Designing a minibinder against PtsN

The target was the PTS IIA-like nitrogen-regulatory protein PtsN, from Gammaproteobacteria.

Target sequence: MKLQDILTEDCTSCAVPLSSKKKILEQICSIATSHIPEHSTFELLQSLLAREKMGSTGIGNGIAIPHGRLTGTNQVVAVLMTTEQPVAFDAIDNRAVDIFVALFVPEDCCKDHLSTLQSIAKLLSNKQINKKIRKCTSNHELYELINQAE

Starting binder sequence: QEEEELSPEEYEEKKGWKLRILDFAELKEDGDEFEALYIFTDENDEDDDLYFGYFSFRDGRWFFRDANDQ

Folding the sequences together gives this model.
Amino acid sequence: MKLQDILTEDCTSCAVPLSSKKKILEQICSIATSHIPEHSTFELLQSLLAREKMGSTGIGNGIAIPHGRLTGTNQVVAVLMTTEQPVAFDAIDNRAVDIFVALFVPEDCCKDHLSTLQSIAKLLSNKQINKKIRKCTSNHELYELINQAE
Amino acid sequence: QEEEELSPEEYEEKKGWKLRILDFAELKEDGDEFEALYIFTDENDEDDDLYFGYFSFRDGRWFFRDANDQ
Repeated sequence: MKLQDILTEDCTSCAVPLSSKKKILEQICSIATSHIPEHSTFELLQSLLAREKMGSTGIGNGIAIPHGRLTGTNQVVAVLMTTEQPVAFDAIDNRAVDIFVALFVPEDCCKDHLSTLQSIAKLLSNKQINKKIRKCTSNHELYELINQAE
Repeated sequence: QEEEELSPEEYEEKKGWKLRILDFAELKEDGDEFEALYIFTDENDEDDDLYFGYFSFRDGRWFFRDANDQ
């Protein structure tokens, strides 16, 4: 499954003025909550934090893929967020992160969520795409960039 | 290719790379077999490239598969 198959424009937030890991994860959950009526914003946050305890989801080059598993859901939800300034996120390369793709997956889904994570990580690690993402100045521009990526 | 059959830890030592698990999935409900997606980086390299690979554990053995679309 590809990011463009999952992402909606209302879950795309460009150049947000947030500066801490916690506030970024909270805002991601706030954006996602309307697409996940089965869970509160707090439950969404706990799912992301449970994964982060295993080690930061900052994959390098200013990119992070926070993700969590949810009970009682039947669809994958993605949030794409970029920040005005890079934020400390304990990434593997010790760089601050300014590109976030969050993923909420059904816990009992038979779908291969690893393949989805790989596809997202590969897309965001492409240096041409990465550079274009950072040049975006609006939610619509950022969403269209991802929607047209192949 | 079954070369070496290294665990993630042994692979890290042999290659001199840093590995970090991104996530994993059980291949069977009993938890004896699983697959994990890893991110690889060389701390000593000027190269900013990120590499991805799968380690699976089946029948008491490790298997590695490159995920960088060769």

Every structure and binding outcome described here was predicted by computation rather than measured.

1. The first design made four substitutions in the starting binder, our initial reference: R20->E, F24->S, A36->E and A67->F. On strand 1, R20 had hydrogen-bonded to the backbone of target D90, and F24 had rested on target M54. A36 on strand 2 had no lasting partner, while the loop backbone at A67 bonded to target Q118. The modelled interaction got weaker. Those contacts faded, although S24 kept its backbone bonds. A negative charge near target D90 may have hurt, but no substitution was tested alone.

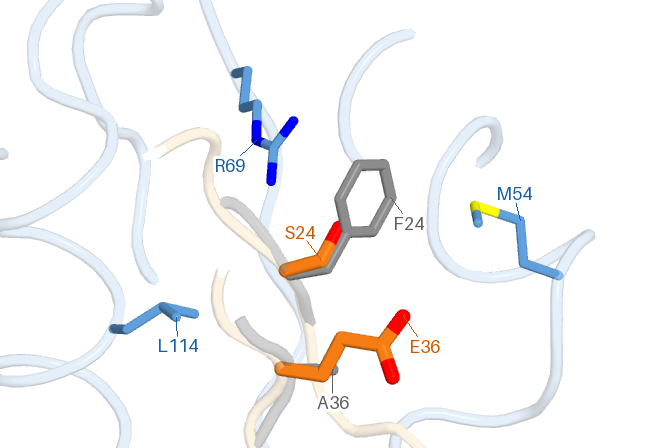
F24->S and A36->E near target M54, R69 and L114, with old side chains gray, new ones orange and target residues blue. These views use one predicted model apiece and draw its polar contacts as dashes; a bond that most other predictions lack is treated as absent in the text.

2. Next came D48->W, in a binder loop. The aspartate had formed a salt bridge with target R95 and a backbone hydrogen bond to target N61. This was a far poorer predicted binder, and it could not be placed reliably on the target. Losing the charge pair and adding a bulky ring probably both worked against it.

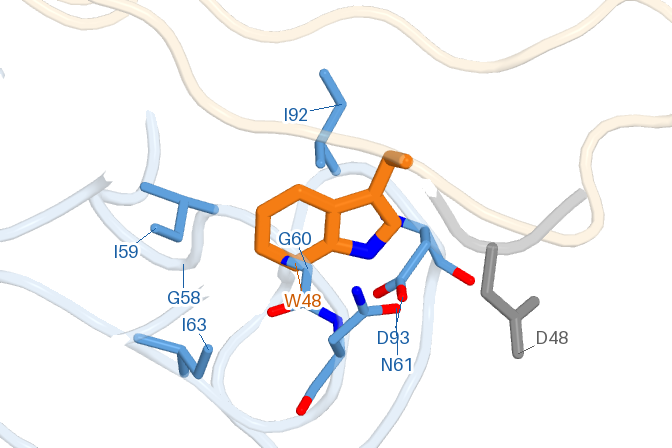
D48->W, overlaid on the reference pose, near target I59, N61, I92 and D93.

3. This design paired E35->P on strand 2 with L50->M on strand 3. E35 had lain against target L114, and L50 against target I59, G60 and N61. The modelled interaction became much weaker, leaving no dependable arrangement to inspect. Proline lacks the backbone hydrogen used in strand pairing and may have disturbed the sheet, though the methionine could also have contributed.

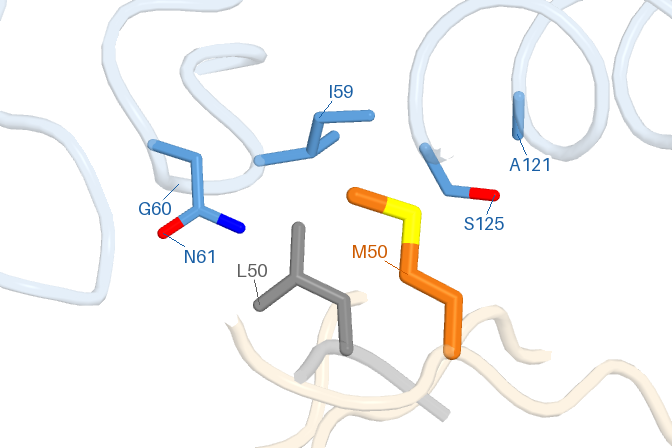
L50->M beside target I59, G60, N61, A121 and S125.

4. F24->R replaced the strand 1 residue that touched target M54 and bonded through its backbone to target R69 and H113. The result was a better predicted binder, which became the reference. R24 kept only the backbone bond to R69, and binder L22 lost contact with target L117, so the contacts did not explain the gain. Possibly a positive charge suited this very acidic binder.

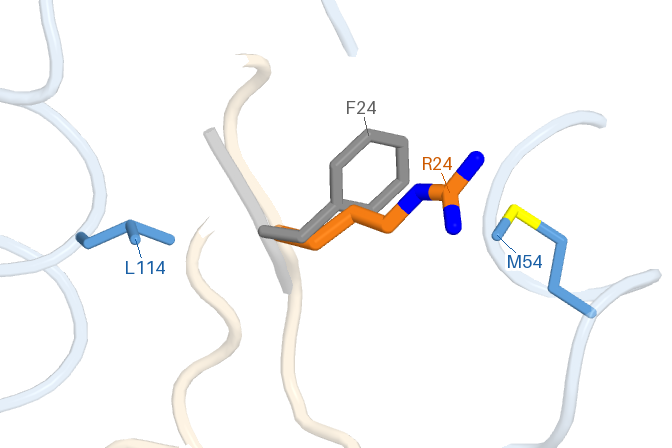
F24->R with target M54 and L114.

5. Two strand 2 substitutions followed, I39->V and T41->L. I39 had sat against target I59, and T41 against target I92. The modelled interaction strengthened, and both were carried forward. V39 only grazed I59 and I92, whereas L41 lay against both I92 and target D93. Elsewhere, binder D23 gained packing with target H113, and binder R20 lost a bond to the backbone of target S56. Leucine may have covered the target loop better, but the credit belonged to the pair.

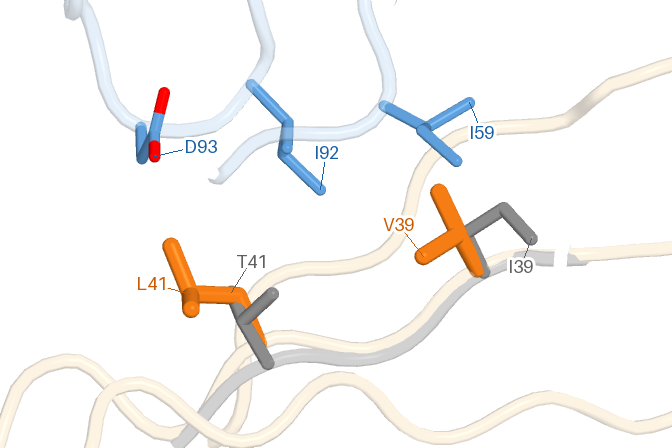
I39->V and T41->L beside target I59, I92 and D93.

6. Here E35->L on strand 2 was combined with D47->Q in a loop. E35 had touched target L114, and the backbone of D47 had hydrogen-bonded to target K127. A much poorer predicted binder resulted, with no trustworthy placement on the target. Both substitutions removed negative charge, perhaps reducing attraction to nearby target lysines, but there were no reliable contacts to check this against.

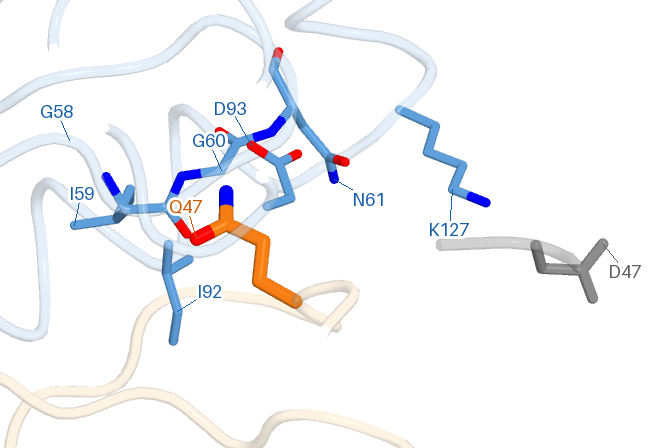
D47->Q, overlaid on the reference pose, with target N61, I92, D93 and K127.

7. E26->A shortened a strand 1 residue that had no consistent contact with the target. The modelled interaction stayed about the same, and the reference was kept. The alanine merely brushed target K111, suggesting that this position contributed little to the interface.

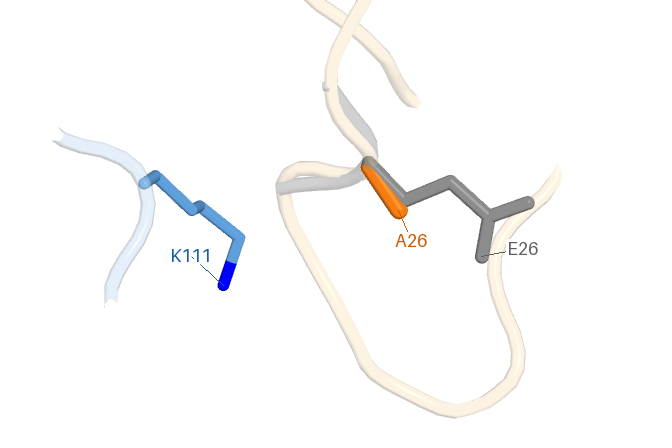
E26->A near target K111.

8. D49->Q altered a binder loop residue that had formed a salt bridge with target K127. As a predicted binder, the design was about level with the reference, and it was not adopted. Q49 found no regular partner, while binder A25 gained contact with target K111. The salt bridge appeared dispensable, unless that new contact offset its loss.

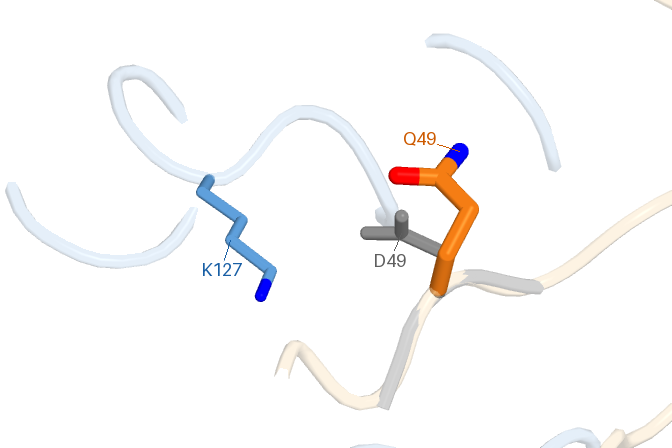
D49->Q near target K127.

9. Four substitutions came together: L22->I on strand 1, and D49->N, D59->K and N68->D in loops. L22 had touched target I59 and made backbone bonds to target R51 and H67. D49 had paired with target K127, D59 had no stable partner, and N68 had grazed target K122. The modelled interaction got stronger, making this the reference. I22 kept the leucine's contacts and added target L117, N49 hydrogen-bonded to K127, and neither K59 nor D68 engaged the target steadily. Binder D23, L50 and F52 lost packing with target L117, I59 and K122, respectively. Isoleucine favors strands and may have steadied the backbone bonds, though its effect was not isolated.

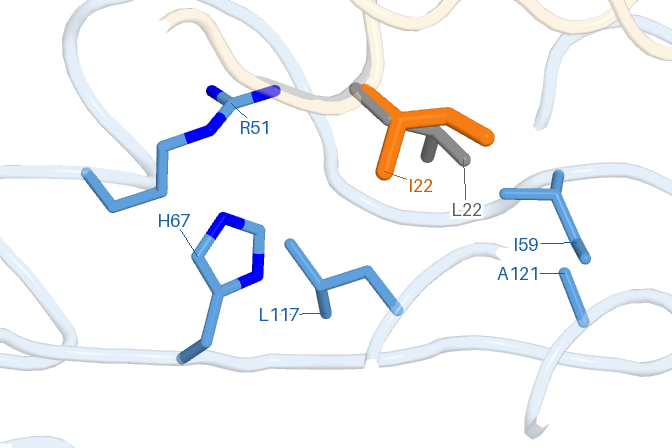
L22->I among target R51, I59, H67, L117 and A121.

10. The next design carried D23->M on strand 1 and D69->H in a loop. D23 had hydrogen-bonded to target H67 and H113 and formed a salt bridge with target R69, while binder D69 had no persistent contact. It proved a poorer predicted binder. M23 lay against target H67, C110, L114 and L117 without those polar bonds, H69 stayed unengaged, and binder A67 lost its bond to target Q118. Hydrophobic contact apparently could not replace a carboxylate among histidines and arginine, although the second substitution could not be excluded.

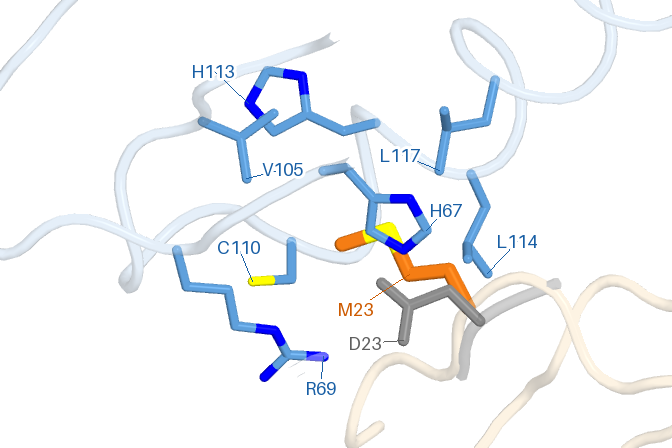
D23->M among target H67, R69, C110, H113, L114 and L117.

11. This design combined R20->N and I21->V on strand 1, F52->I on strand 3, and A67->E in a loop. On the target, R20 had bonded to the backbones of G58 and D90, and F52 had covered I59 and A121. The backbones of I21 and A67 had bonded to target R51 and Q118, respectively. The modelled interaction weakened sharply. N20 bonded to the backbone of target S56 instead, V21 kept its bond, and I52 left I59. Both E67 and binder Y54 lacked the earlier bonds to Q118. Shorter side chains at 20 and 52 may have loosened the fit, but the causes could not be separated.

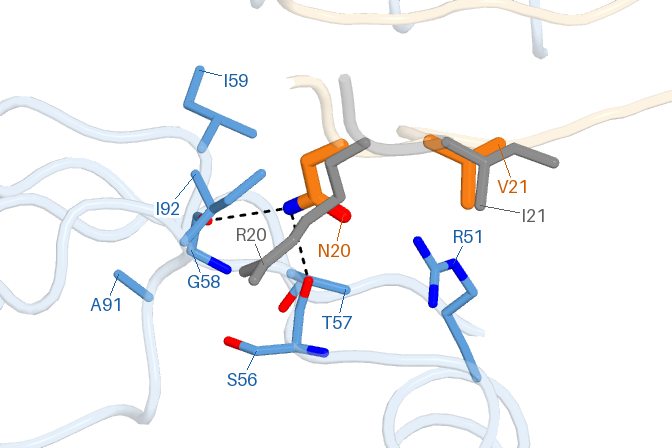
R20->N and I21->V near target R51, S56, G58 and I92.

12. L37->V changed a strand 2 residue that had nestled against L117 and Q118 on a target helix. This alone produced a far poorer predicted binder. V37 touched target L114 and Q118 but no longer L117, and binder A67 lost its bond to Q118. New packing by binder D23 and F52 did not compensate. The longer reach of leucine was probably needed to seat the sheet against this helix.

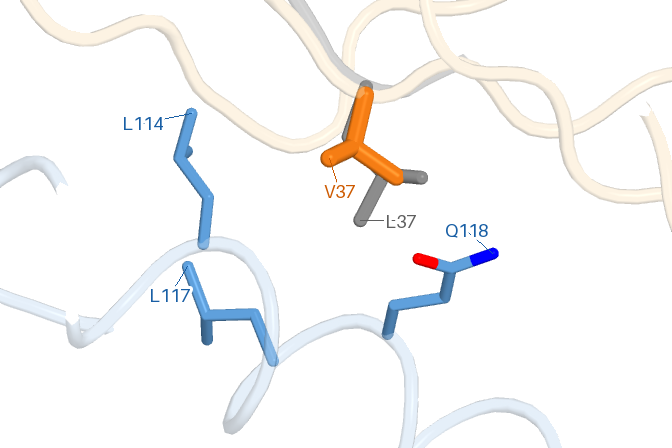
L37->V beside target L114, L117 and Q118.

13. Also on strand 2 were E35->S and V39->A. In this reference, E35 had formed a salt bridge with target K111 and leaned on target L114, while V39 touched target I59. The modelled interaction came out weaker. S35 lost the salt bridge and only skimmed L114, whereas A39 still met I59. That pointed toward position 35, although the smaller alanine might have cost something too.

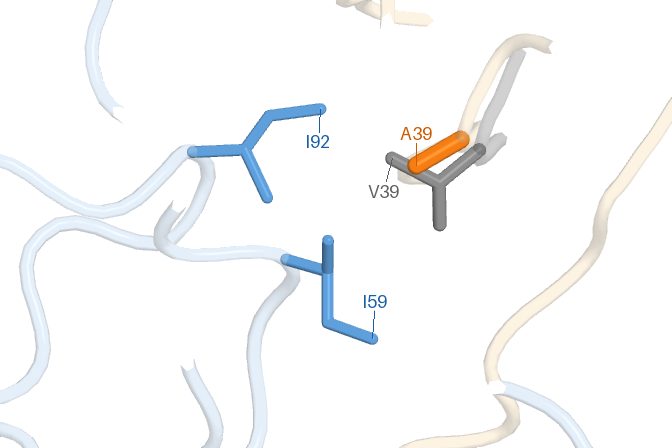
V39->A beside target I59 and I92.

14. E35->K and L37->A on strand 2 were joined by D47->E and D48->Y in a loop. E35 had engaged target K111 and L114, and L37 target L117 and Q118. D47 had bonded to target K127, and D48 to target N61 and R95. The design was a much poorer predicted binder, whose position on the target was uncertain. Charge repulsion at K111, reduced helix packing and loss of the R95 salt bridge were all plausible causes.

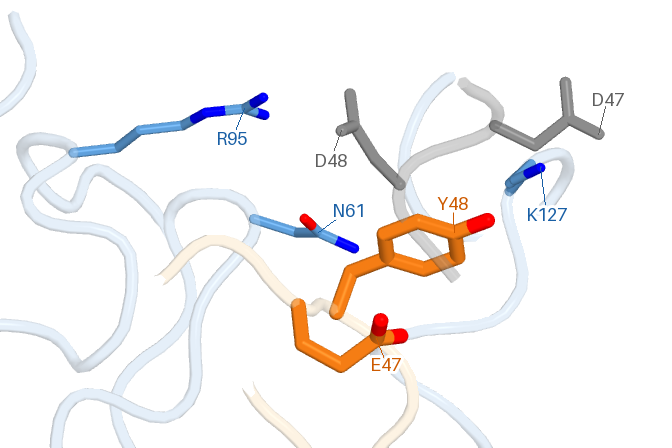
D48->Y and D47->E, overlaid on the reference pose, with target N61, R95 and K127.

15. Another design brought together R20->Q, L41->Q and L50->P, on strands 1, 2 and 3, and the loop substitution A67->E. R20 had bonded to the backbones of target G58 and D90, and L41 had covered target I92 and D93. L50 had touched target G60, N61 and S125, and A67 had bonded to target Q118. The modelled interaction got weaker. Q20 lost D90, Q41 only grazed N61, and P50 kept just S125. E67 gained a salt bridge with target K122, but binder D48 lost its links to target N61 and R95. The losses along the target's loops likely outweighed the new charge pair.

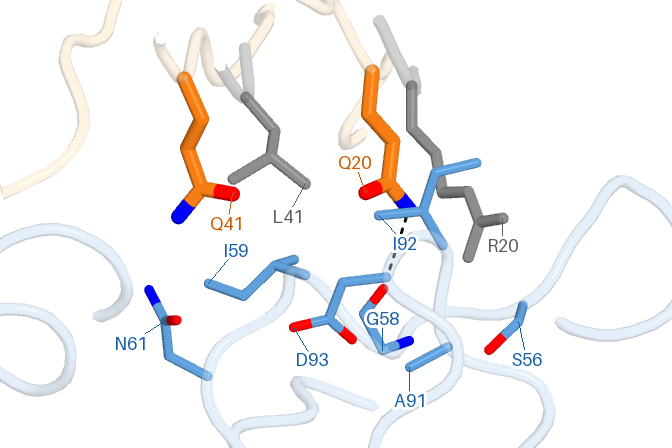
R20->Q and L41->Q near target G58, N61, I92 and D93.

16. E26->A was tried again on the current reference, where this strand 1 glutamate still had no regular partner. The modelled interaction was essentially unchanged, and the reference stood. A26 made no lasting contact either, again suggesting a position peripheral to the interface.

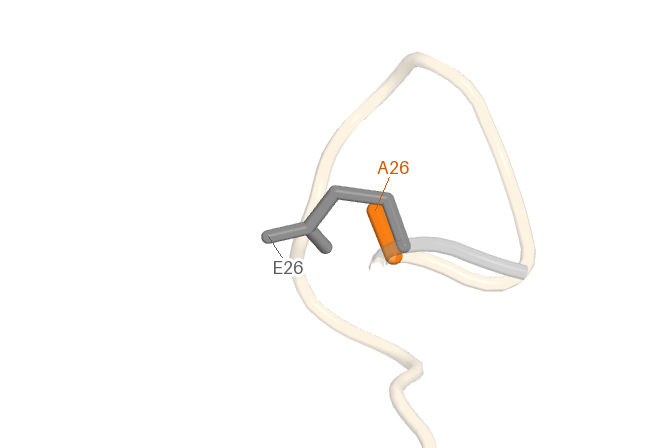
E26->A, with no target residue close enough to be drawn.

The best design overall was design 9, a far better predicted binder than the start, with a confidently modelled interface. It carried L22->I, F24->R, I39->V, T41->L, D49->N, D59->K and N68->D.

Final binder sequence: QEEEELSPEEYEEKKGWKLRIIDRAELKEDGDEFEALYVFLDENDEDDNLYFGYFSFRKGRWFFRDADDQ

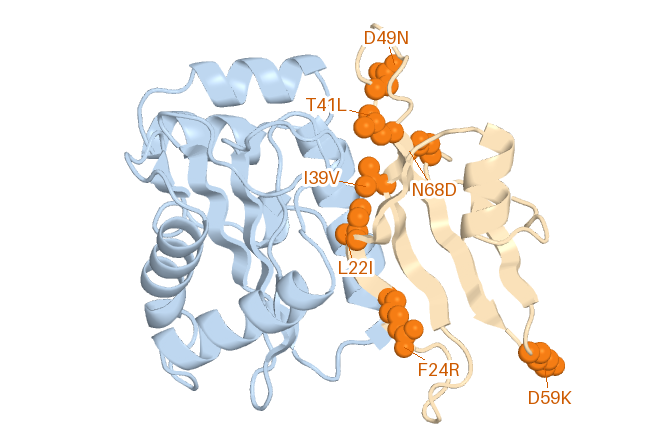
The final complex, with the target pale blue, the binder pale orange and side chains that differ from the start as orange spheres.

The predictions favored a binder sheet whose first strand offered backbone hydrogen bonds, from positions 21, 22 and 24, to target R51, H67 and R69. Around it, they favored specific polar side chains: arginine at 20 to reach the backbones of target G58 and D90, aspartate at 23 for target H67, R69 and H113, glutamate at 35 for target K111, and aspartate at 48 for target R95. They also favored hydrophobic cover, with binder I22, L37, F52 and Y54 against the target helix from L114 to A121, and binder V39, L41 and L50 against the target loops around I59 and I92.

The clearest evidence came from single substitutions, which favored leucine over valine at binder position 37, aspartate over tryptophan at 48, and arginine over phenylalanine at 24, while positions 26 and 49 tolerated change. The other preferences were inferred from combined substitutions or from contacts alone. On that basis, the predictions argued against shortening binder R20 or L37, removing the acids at 23, 35 or 48, and putting proline into the strands.